# Side-chain chemistry of an antibody Fv against a DUF4314 protein

The site on this DUF4314 domain-containing protein from Bacillota mixes hydrophobic side chains with charged and polar ones. A binder must cover nonpolar surface while compensating the polar groups it removes from water. All structures and binding outcomes here are computed predictions, not measurements.

Target sequence: MNKFPSKETVERLRKQYPAGTRVELVRMNDQYSKLRPGDKGTVDFVDDTGTIFCTWDRGSSLGVVYGEDLVKKL

Starting Fv: VH: QVQLVESGGGVVQPGRSLRLSCAASGFTFSSYDMHWVRQAPGKGLEWVAVIDPNGGYTYSVDSVKGRFTISRDNSKNTLFLQMNSLRAEDTAVYYCAKFRYTPGTRWGFDVWGQGTTVTVSS VL: QSVLTQPPSVSAAPGQKVTISCSGSSSNIGRYIFSWYQQLPGTAPKLLIYDSSKRPSGIPDRFSGSKSGTSTTLGITGLQTGDEADYYCGTSGRKKPKTVFGGGTKLTVL

In silico complex, binder last:
Amino acid sequence: MNKFPSKETVERLRKQYPAGTRVELVRMNDQYSKLRPGDKGTVDFVDDTGTIFCTWDRGSSLGVVYGEDLVKKL
Amino acid sequence: QVQLVESGGGVVQPGRSLRLSCAASGFTFSSYDMHWVRQAPGKGLEWVAVIDPNGGYTYSVDSVKGRFTISRDNSKNTLFLQMNSLRAEDTAVYYCAKFRYTPGTRWGFDVWGQGTTVTVSS
Amino acid sequence: QSVLTQPPSVSAAPGQKVTISCSGSSSNIGRYIFSWYQQLPGTAPKLLIYDSSKRPSGIPDRFSGSKSGTSTTLGITGLQTGDEADYYCGTSGRKKPKTVFGGGTKLTVL
Repeated sequence: MNKFPSKETVERLRKQYPAGTRVELVRMNDQYSKLRPGDKGTVDFVDDTGTIFCTWDRGSSLGVVYGEDLVKKL
Repeated sequence: QVQLVESGGGVVQPGRSLRLSCAASGFTFSSYDMHWVRQAPGKGLEWVAVIDPNGGYTYSVDSVKGRFTISRDNSKNTLFLQMNSLRAEDTAVYYCAKFRYTPGTRWGFDVWGQGTTVTVSS
Repeated sequence: QSVLTQPPSVSAAPGQKVTISCSGSSSNIGRYIFSWYQQLPGTAPKLLIYDSSKRPSGIPDRFSGSKSGTSTTLGITGLQTGDEADYYCGTSGRKKPKTVFGGGTKLTVL
């Protein structure tokens, strides 16, 4: 999924992942990240591109790109 | 009131090291990604490195990877660039810059320092 | 390597209009949010346009930005001699704000 998601999709993601939501990383497609599946974090916000920005417990603030990376709610 | 002030530049021989500092004031330094951007004489801007608010993610351009280390001390509102194994092509003005997000909007580099000059020559 | 292409120079007379293009790879242009920076001689860059078309407070409305297809464009109307500067487009990725700059455009006001 290489396109930005629709406004409707971003609105759904914002409702699904409000600030403070606890999440677990399922997949992070970034060769420089130290994050691993199973890492836990807290949602900061979802931006207009559908990226779910998180503060990860191990100390990263790397975003989760809708359609490329994957998280699940805890 | 928002200000970034770089220091630590100078003239050094190839293979030597320098440490650049960037003092931040007028904003909550610990809330922002911080960056280094450089500009060689007569050339364009080249992004160099980023560090996230808590230091858990860093990334640098391939040409400096393994030689430059970005770091920060949030208790002192200071950003650093440790530059080792300097080469002639590292000669540039080095700027620190703050990247601004707001929910729904990516602004870009809304605050820049005035830069510090690094000259690598024999 | 710059993945963003800008003309190396543009010129126009005082009071005229100029546009500066910034083109990326067609496969990636829709993934990025563009910004524009002005660098006056001997000074640090200054943010001029963000989110492809929005102006920070204090930037006059004679500076405009747009995005169309595979490119973004900076427009400057009512040119003044103080607008002589280098102009850079920049873009960041969706995951982290690693920025790629265009090669820069020197604006001369004749």

The prefixes H: and L: mark the binder's heavy and light chains, each numbered sequentially; unprefixed residues belong to the target. Each design is compared with the parent sequence, the best so far. The starting Fv has no reliably modelled binding position.

## H:D52N, H:Y101N and L:G30N

The predicted outcome of these substitutions is a loss of binding. Asparagines enter CDR-H2, CDR-H3 and CDR-L1, but docking remains uncertain, so contacts cannot explain the loss.

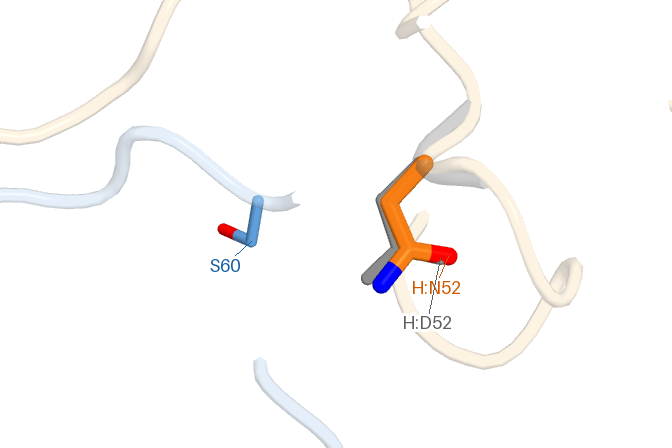
H:D52N near Ser60, with the old binder overlaid on the new pose (old side chain gray, new orange, target blue). Here and below, any dashes link polar atoms that lie close in one sampled model; only those that persist from model to model count as bonds in the text.

## H:R106W, L:R31N and L:K95V

This design is predicted to bind less tightly than the parent sequence. It removes positive charges from CDR-H3, CDR-L1 and CDR-L3, and no dependable interface emerges.

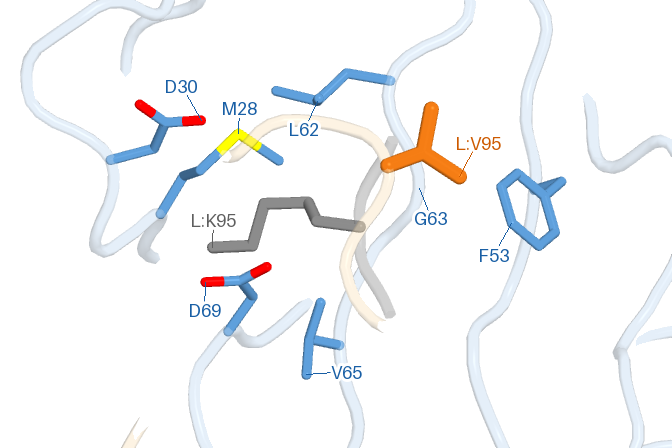
L:K95V with Asp30, Leu62, Val65 and Asp69.

## H:T105V, L:Y32A and L:K96E

These substitutions are modelled as destabilizing for binding. CDR-H3 loses a hydroxyl, CDR-L1 loses an aromatic ring and a CDR-L3 charge reverses, with the binding position still unresolved.

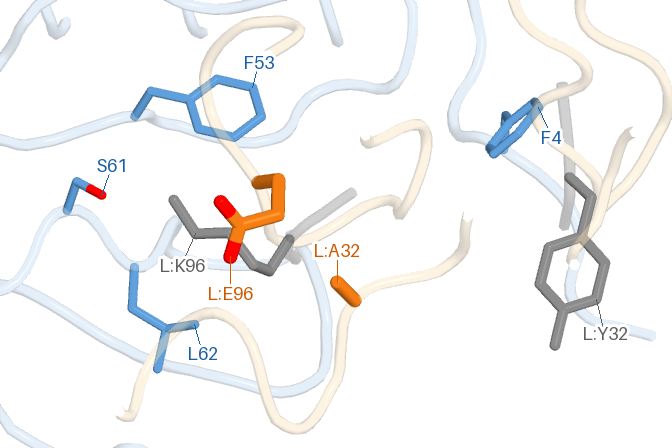
L:K96E and L:Y32A with Phe4, Phe53, Ser61 and Leu62.

## L:G30L, L:R31W and L:K96T

Weaker binding is expected from this design. It adds hydrophobic bulk to CDR-L1 and removes positive charge, again without contacts reliable enough to interpret.

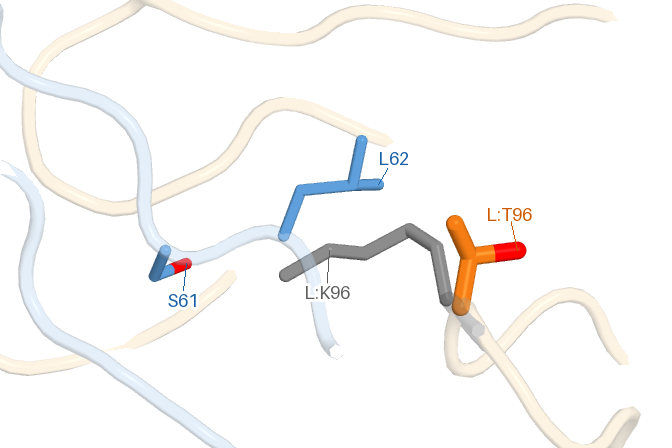
L:K96T with Ser61 and Leu62.

## H:D52L, L:R31S and L:K96Y

The computed outcome is a loss of binding. Neutral side chains replace charged ones in three loops and docking stays uncertain. The starting Fv remains the parent sequence.

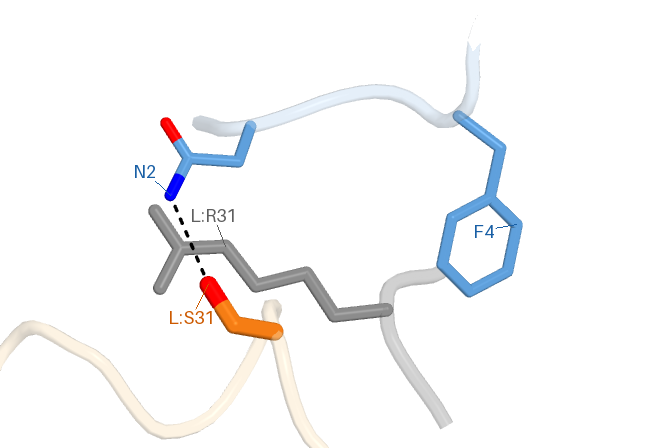
L:R31S with Asn2 and Phe4.

## H:T58Q, L:R94P and L:P97K

This design is predicted to bind more tightly and becomes the parent sequence. A defined pose appears: in CDR-L3, L:Pro94 rests against Val65 and makes a backbone hydrogen bond to Thr51, while L:Lys97 lies against Leu62. In CDR-H2, H:Gln58 only grazes Tyr32 and Lys34. Relocating the proline may favorably reshape CDR-L3, although no substitution is tested alone.

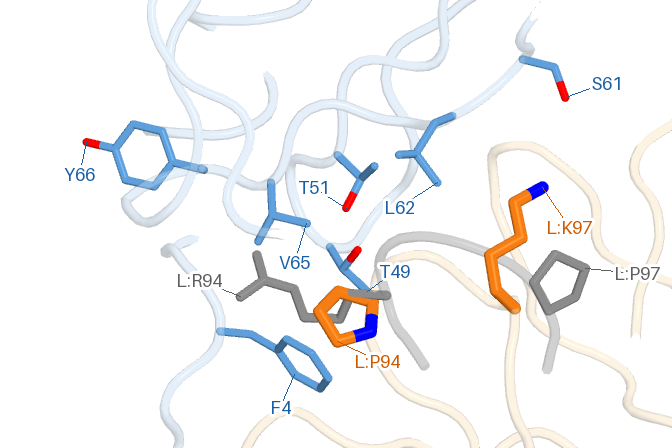
L:R94P and L:P97K with Thr51, Leu62 and Val65.

## H:N54G, H:Y101R and L:K95R

The prediction for this combination is destabilizing. In CDR-H2, H:Gly54 gives up the asparagine's hydrogen bond to the Gly59 backbone. H:Arg101 keeps the tyrosine's contact with Phe53 but loses Phe45. L:Arg95 adds a salt bridge with Asp30 to the existing one with Asp69, while hydrogen bonds from H:Tyr57 to Asp30 and L:Pro94 to Thr51 disappear. The losses plausibly outweigh the added charge pair.

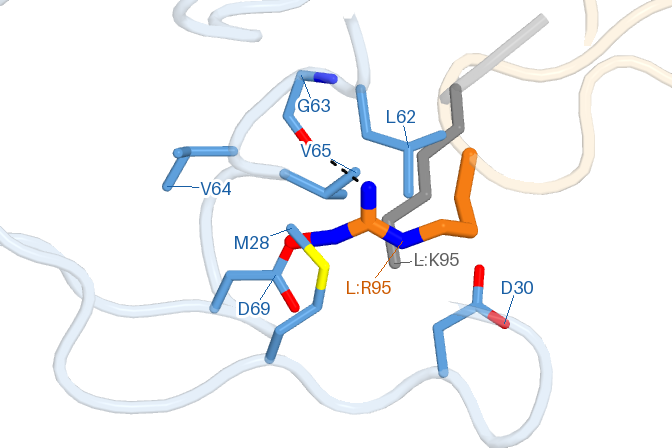
L:K95R with Asp30, Gly63, Val65 and Asp69.

## H:G56L, L:Y32L and L:K95R

Stronger binding is expected, and all three substitutions carry forward. Where glycine made little contact, H:Leu56 in CDR-H2 nestles against Lys34, Arg58 and Ser60 and forms a main-chain hydrogen bond with Lys34. L:Leu32 sits against Phe4, which the tyrosine only brushed. L:Arg95 pairs with Asp30 as well as Asp69, as its broad guanidinium group allows, and hydrogen-bonds to the backbone of Gly63 instead of Asn29. The pose shifts and heavy-chain hydrogen bonds around Ser60 and Ser61 rearrange, so credit cannot be apportioned.

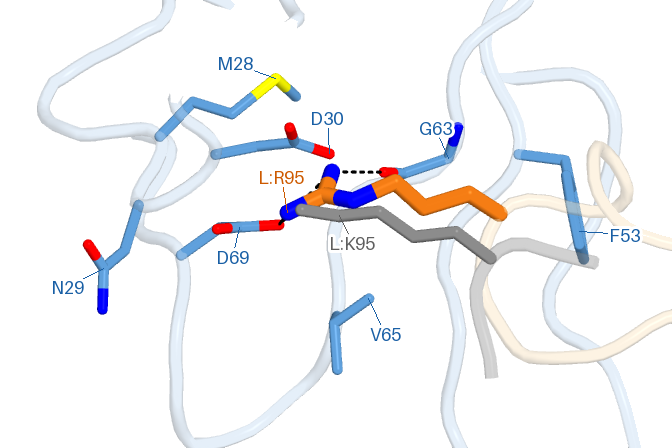
L:K95R with Asn29, Asp30, Gly63 and Asp69.

## H:N54G, H:L56F and L:N28D

The predicted result is a loss of binding. H:Phe56 extends the leucine's contacts to Leu35 and Gly59, but H:Gly54 loses the hydrogen bond to the Arg58 backbone. In CDR-L1, L:Asp28 trades contact with Phe4 for a salt bridge with Lys3. The new contacts apparently fail to compensate.

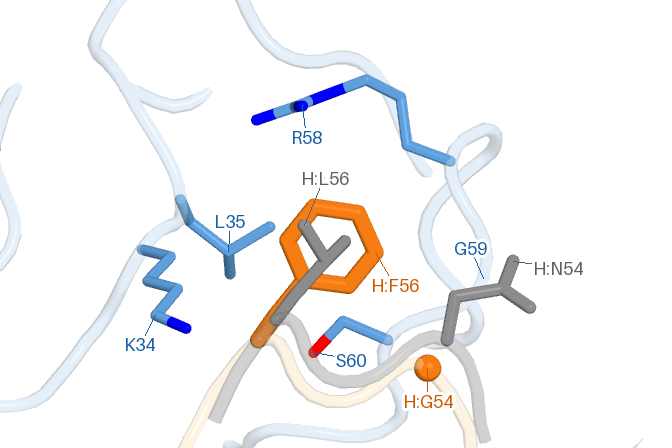
H:L56F and H:N54G with Lys34, Leu35, Arg58 and Gly59.

## L:K96G

The L:K96G design is predicted to bind more tightly and becomes the parent sequence. The lysine's contact with Phe53 mostly vanishes, as does a salt bridge between H:Arg106 and Asp47. However, neighboring L:Arg95 gains a main-chain hydrogen bond with Gly63, and H:Tyr101 meets Ser61. Glycine's backbone freedom probably lets CDR-L3 settle against the target strand.

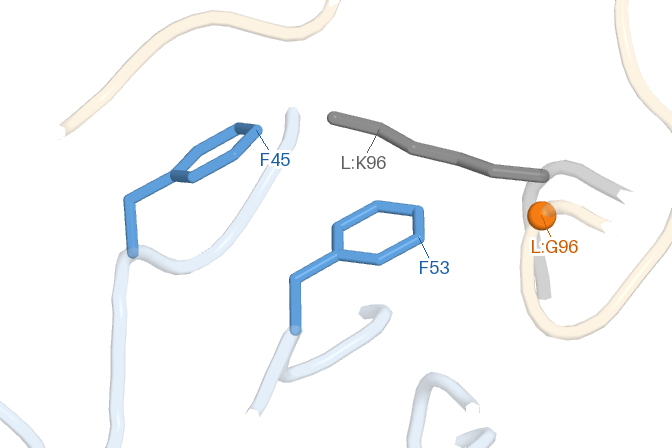
L:K96G with Phe45 and Phe53.

## H:N54Y, H:R106S and L:R95N

These substitutions are modelled as strongly destabilizing, and the pose becomes unreliable. They remove the H:Asn54 amide that bonds to the Arg58 backbone, the H:Arg106 side chain covering Phe45 and Phe53, and the L:Arg95 charge facing Asp30 and Asp69. Any of these may contribute.

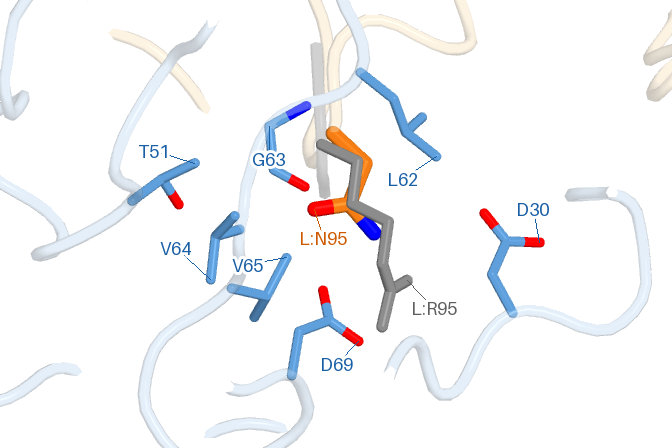
L:R95N with Asp30, Gly63, Val65 and Asp69.

## H:N54G, H:R106G and L:G93D

Binding is expected to be on par with the parent sequence, which is retained. H:Gly54 keeps the main-chain bond with Gly59 but loses the bond to Arg58. H:Gly106 leaves Phe45 and Phe53, and L:Asp93 in CDR-L3, like the glycine before it, makes no persistent contact. New contacts may compensate: H:Tyr101 reaches Phe45 and hydrogen-bonds to Asp44, which H:Pro103 also touches.

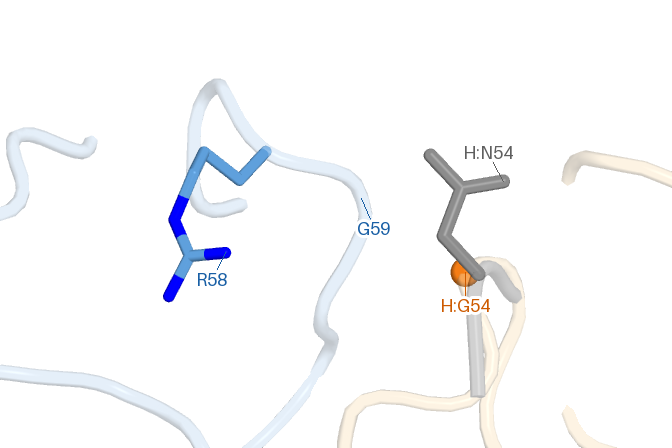
H:N54G with Arg58 and Gly59.

## H:Y59N, L:R31T and L:G96S

The computed outcome is a large loss of binding. H:Asn59 in CDR-H2 still meets Tyr32. L:Thr31 keeps Phe4 but lacks the arginine's contact with Lys7 and its hydrogen bonds to the Pro5 and Asp48 backbones. L:Ser96 makes no lasting contact, L:Leu32 leaves Phe4, and L:Arg95 loses its main-chain bond with Gly63. Disruption of both light-chain loops is a likely cause.

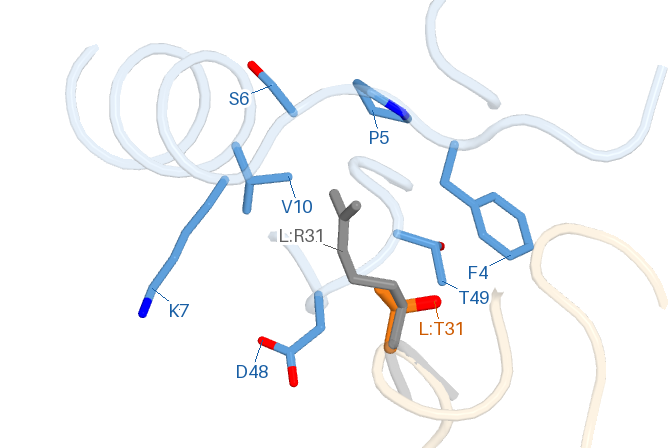
L:R31T with Phe4, Pro5, Lys7 and Asp48.

## L:R95Q

The L:R95Q design is predicted to bind far less tightly, with no dependable pose. Arginine pairs with Asp30 and Asp69 while lying along Met28, Leu62 and Val65. Glutamine is shorter and neutral, suggesting that hydrogen bonding cannot replace that reach and charge.

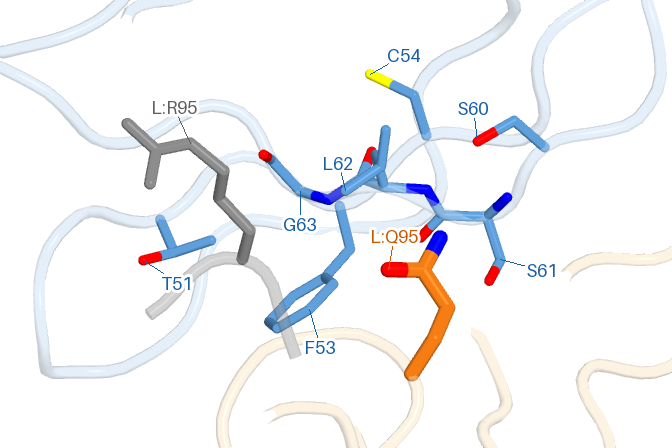
L:R95Q overlaid on the earlier design's pose, with Phe53, Leu62 and Gly63.

## H:N54D

H:N54D is modelled as strongly destabilizing and leaves docking uncertain. Asparagine can donate a hydrogen bond to the Arg58 backbone, whereas aspartate cannot. Because glycine is tolerated here in one combination, negative charge near backbone carbonyls is a likelier cause than the missing bond alone.

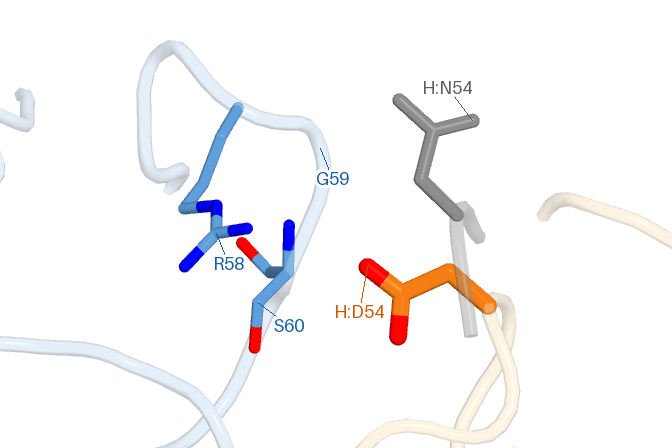
H:N54D with Arg58, Gly59 and Ser60.

## H:L56G

Much weaker binding is expected from H:L56G, and the pose is no longer defined. The reversion removes the side chain lying against Lys34, Arg58 and Ser60, which probably steadies CDR-H2. An earlier parent sequence docks with glycine here, so this dependence may be specific to the shifted pose.

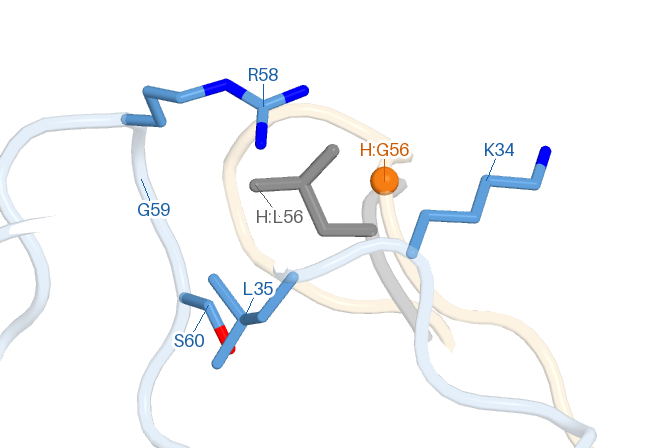
H:L56G overlaid on the earlier design's pose, with Lys34, Arg58 and Ser60.

## The resulting Fv and the target's preferences

The best design is the one produced by L:K96G, which also carries H:G56L, H:T58Q, L:Y32L, L:R94P, L:K95R and L:P97K. Its predicted binding is far better than that of the starting Fv, and its interface is modelled with confidence.

Final Fv: VH: QVQLVESGGGVVQPGRSLRLSCAASGFTFSSYDMHWVRQAPGKGLEWVAVIDPNGLYQYSVDSVKGRFTISRDNSKNTLFLQMNSLRAEDTAVYYCAKFRYTPGTRWGFDVWGQGTTVTVSS VL: QSVLTQPPSVSAAPGQKVTISCSGSSSNIGRLIFSWYQQLPGTAPKLLIYDSSKRPSGIPDRFSGSKSGTSTTLGITGLQTGDEADYYCGTSGPRGKKTVFGGGTKLTVL

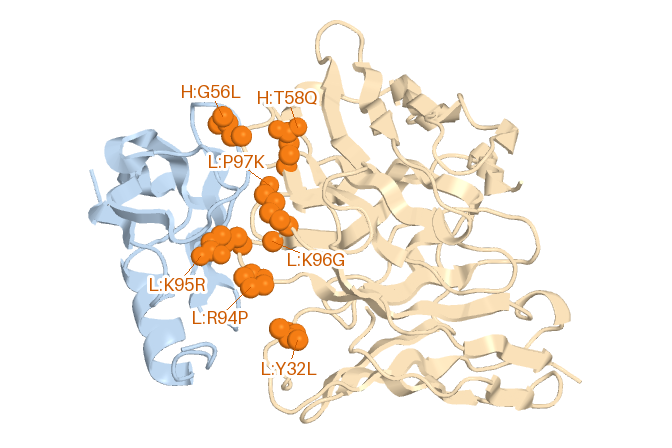
The whole complex, with the target pale blue, the binder pale orange and side chains that differ from the start as orange spheres.

The predictions favor a long cationic side chain, L:Arg95, between Asp30 and Asp69, with flexible L:Gly96 beside it. In CDR-H2, they favor hydrophobic H:Leu56 against Lys34, Arg58 and Ser60, and neutral H:Asn54 at the backbone of Arg58 and Gly59. Single substitutions support each of these preferences.

With less direct support, they favor L:Arg31 reaching the Pro5 and Asp48 backbones, L:Leu32 covering Phe4, and L:Lys97 along Ser61 and Leu62. Aromatic H:Tyr57 and H:Tyr59 meet Tyr32, while H:Asp33 and H:Asp52 hydrogen-bond to Ser61 and Ser60, respectively. H:Arg106 covers Phe45 and Phe53 but appears replaceable in some combinations.

In this pose, the predictions argue against a shorter neutral residue at L:95, aspartate at H:54, glycine at H:56, and the combination of H:Y59N, L:R31T and L:G96S.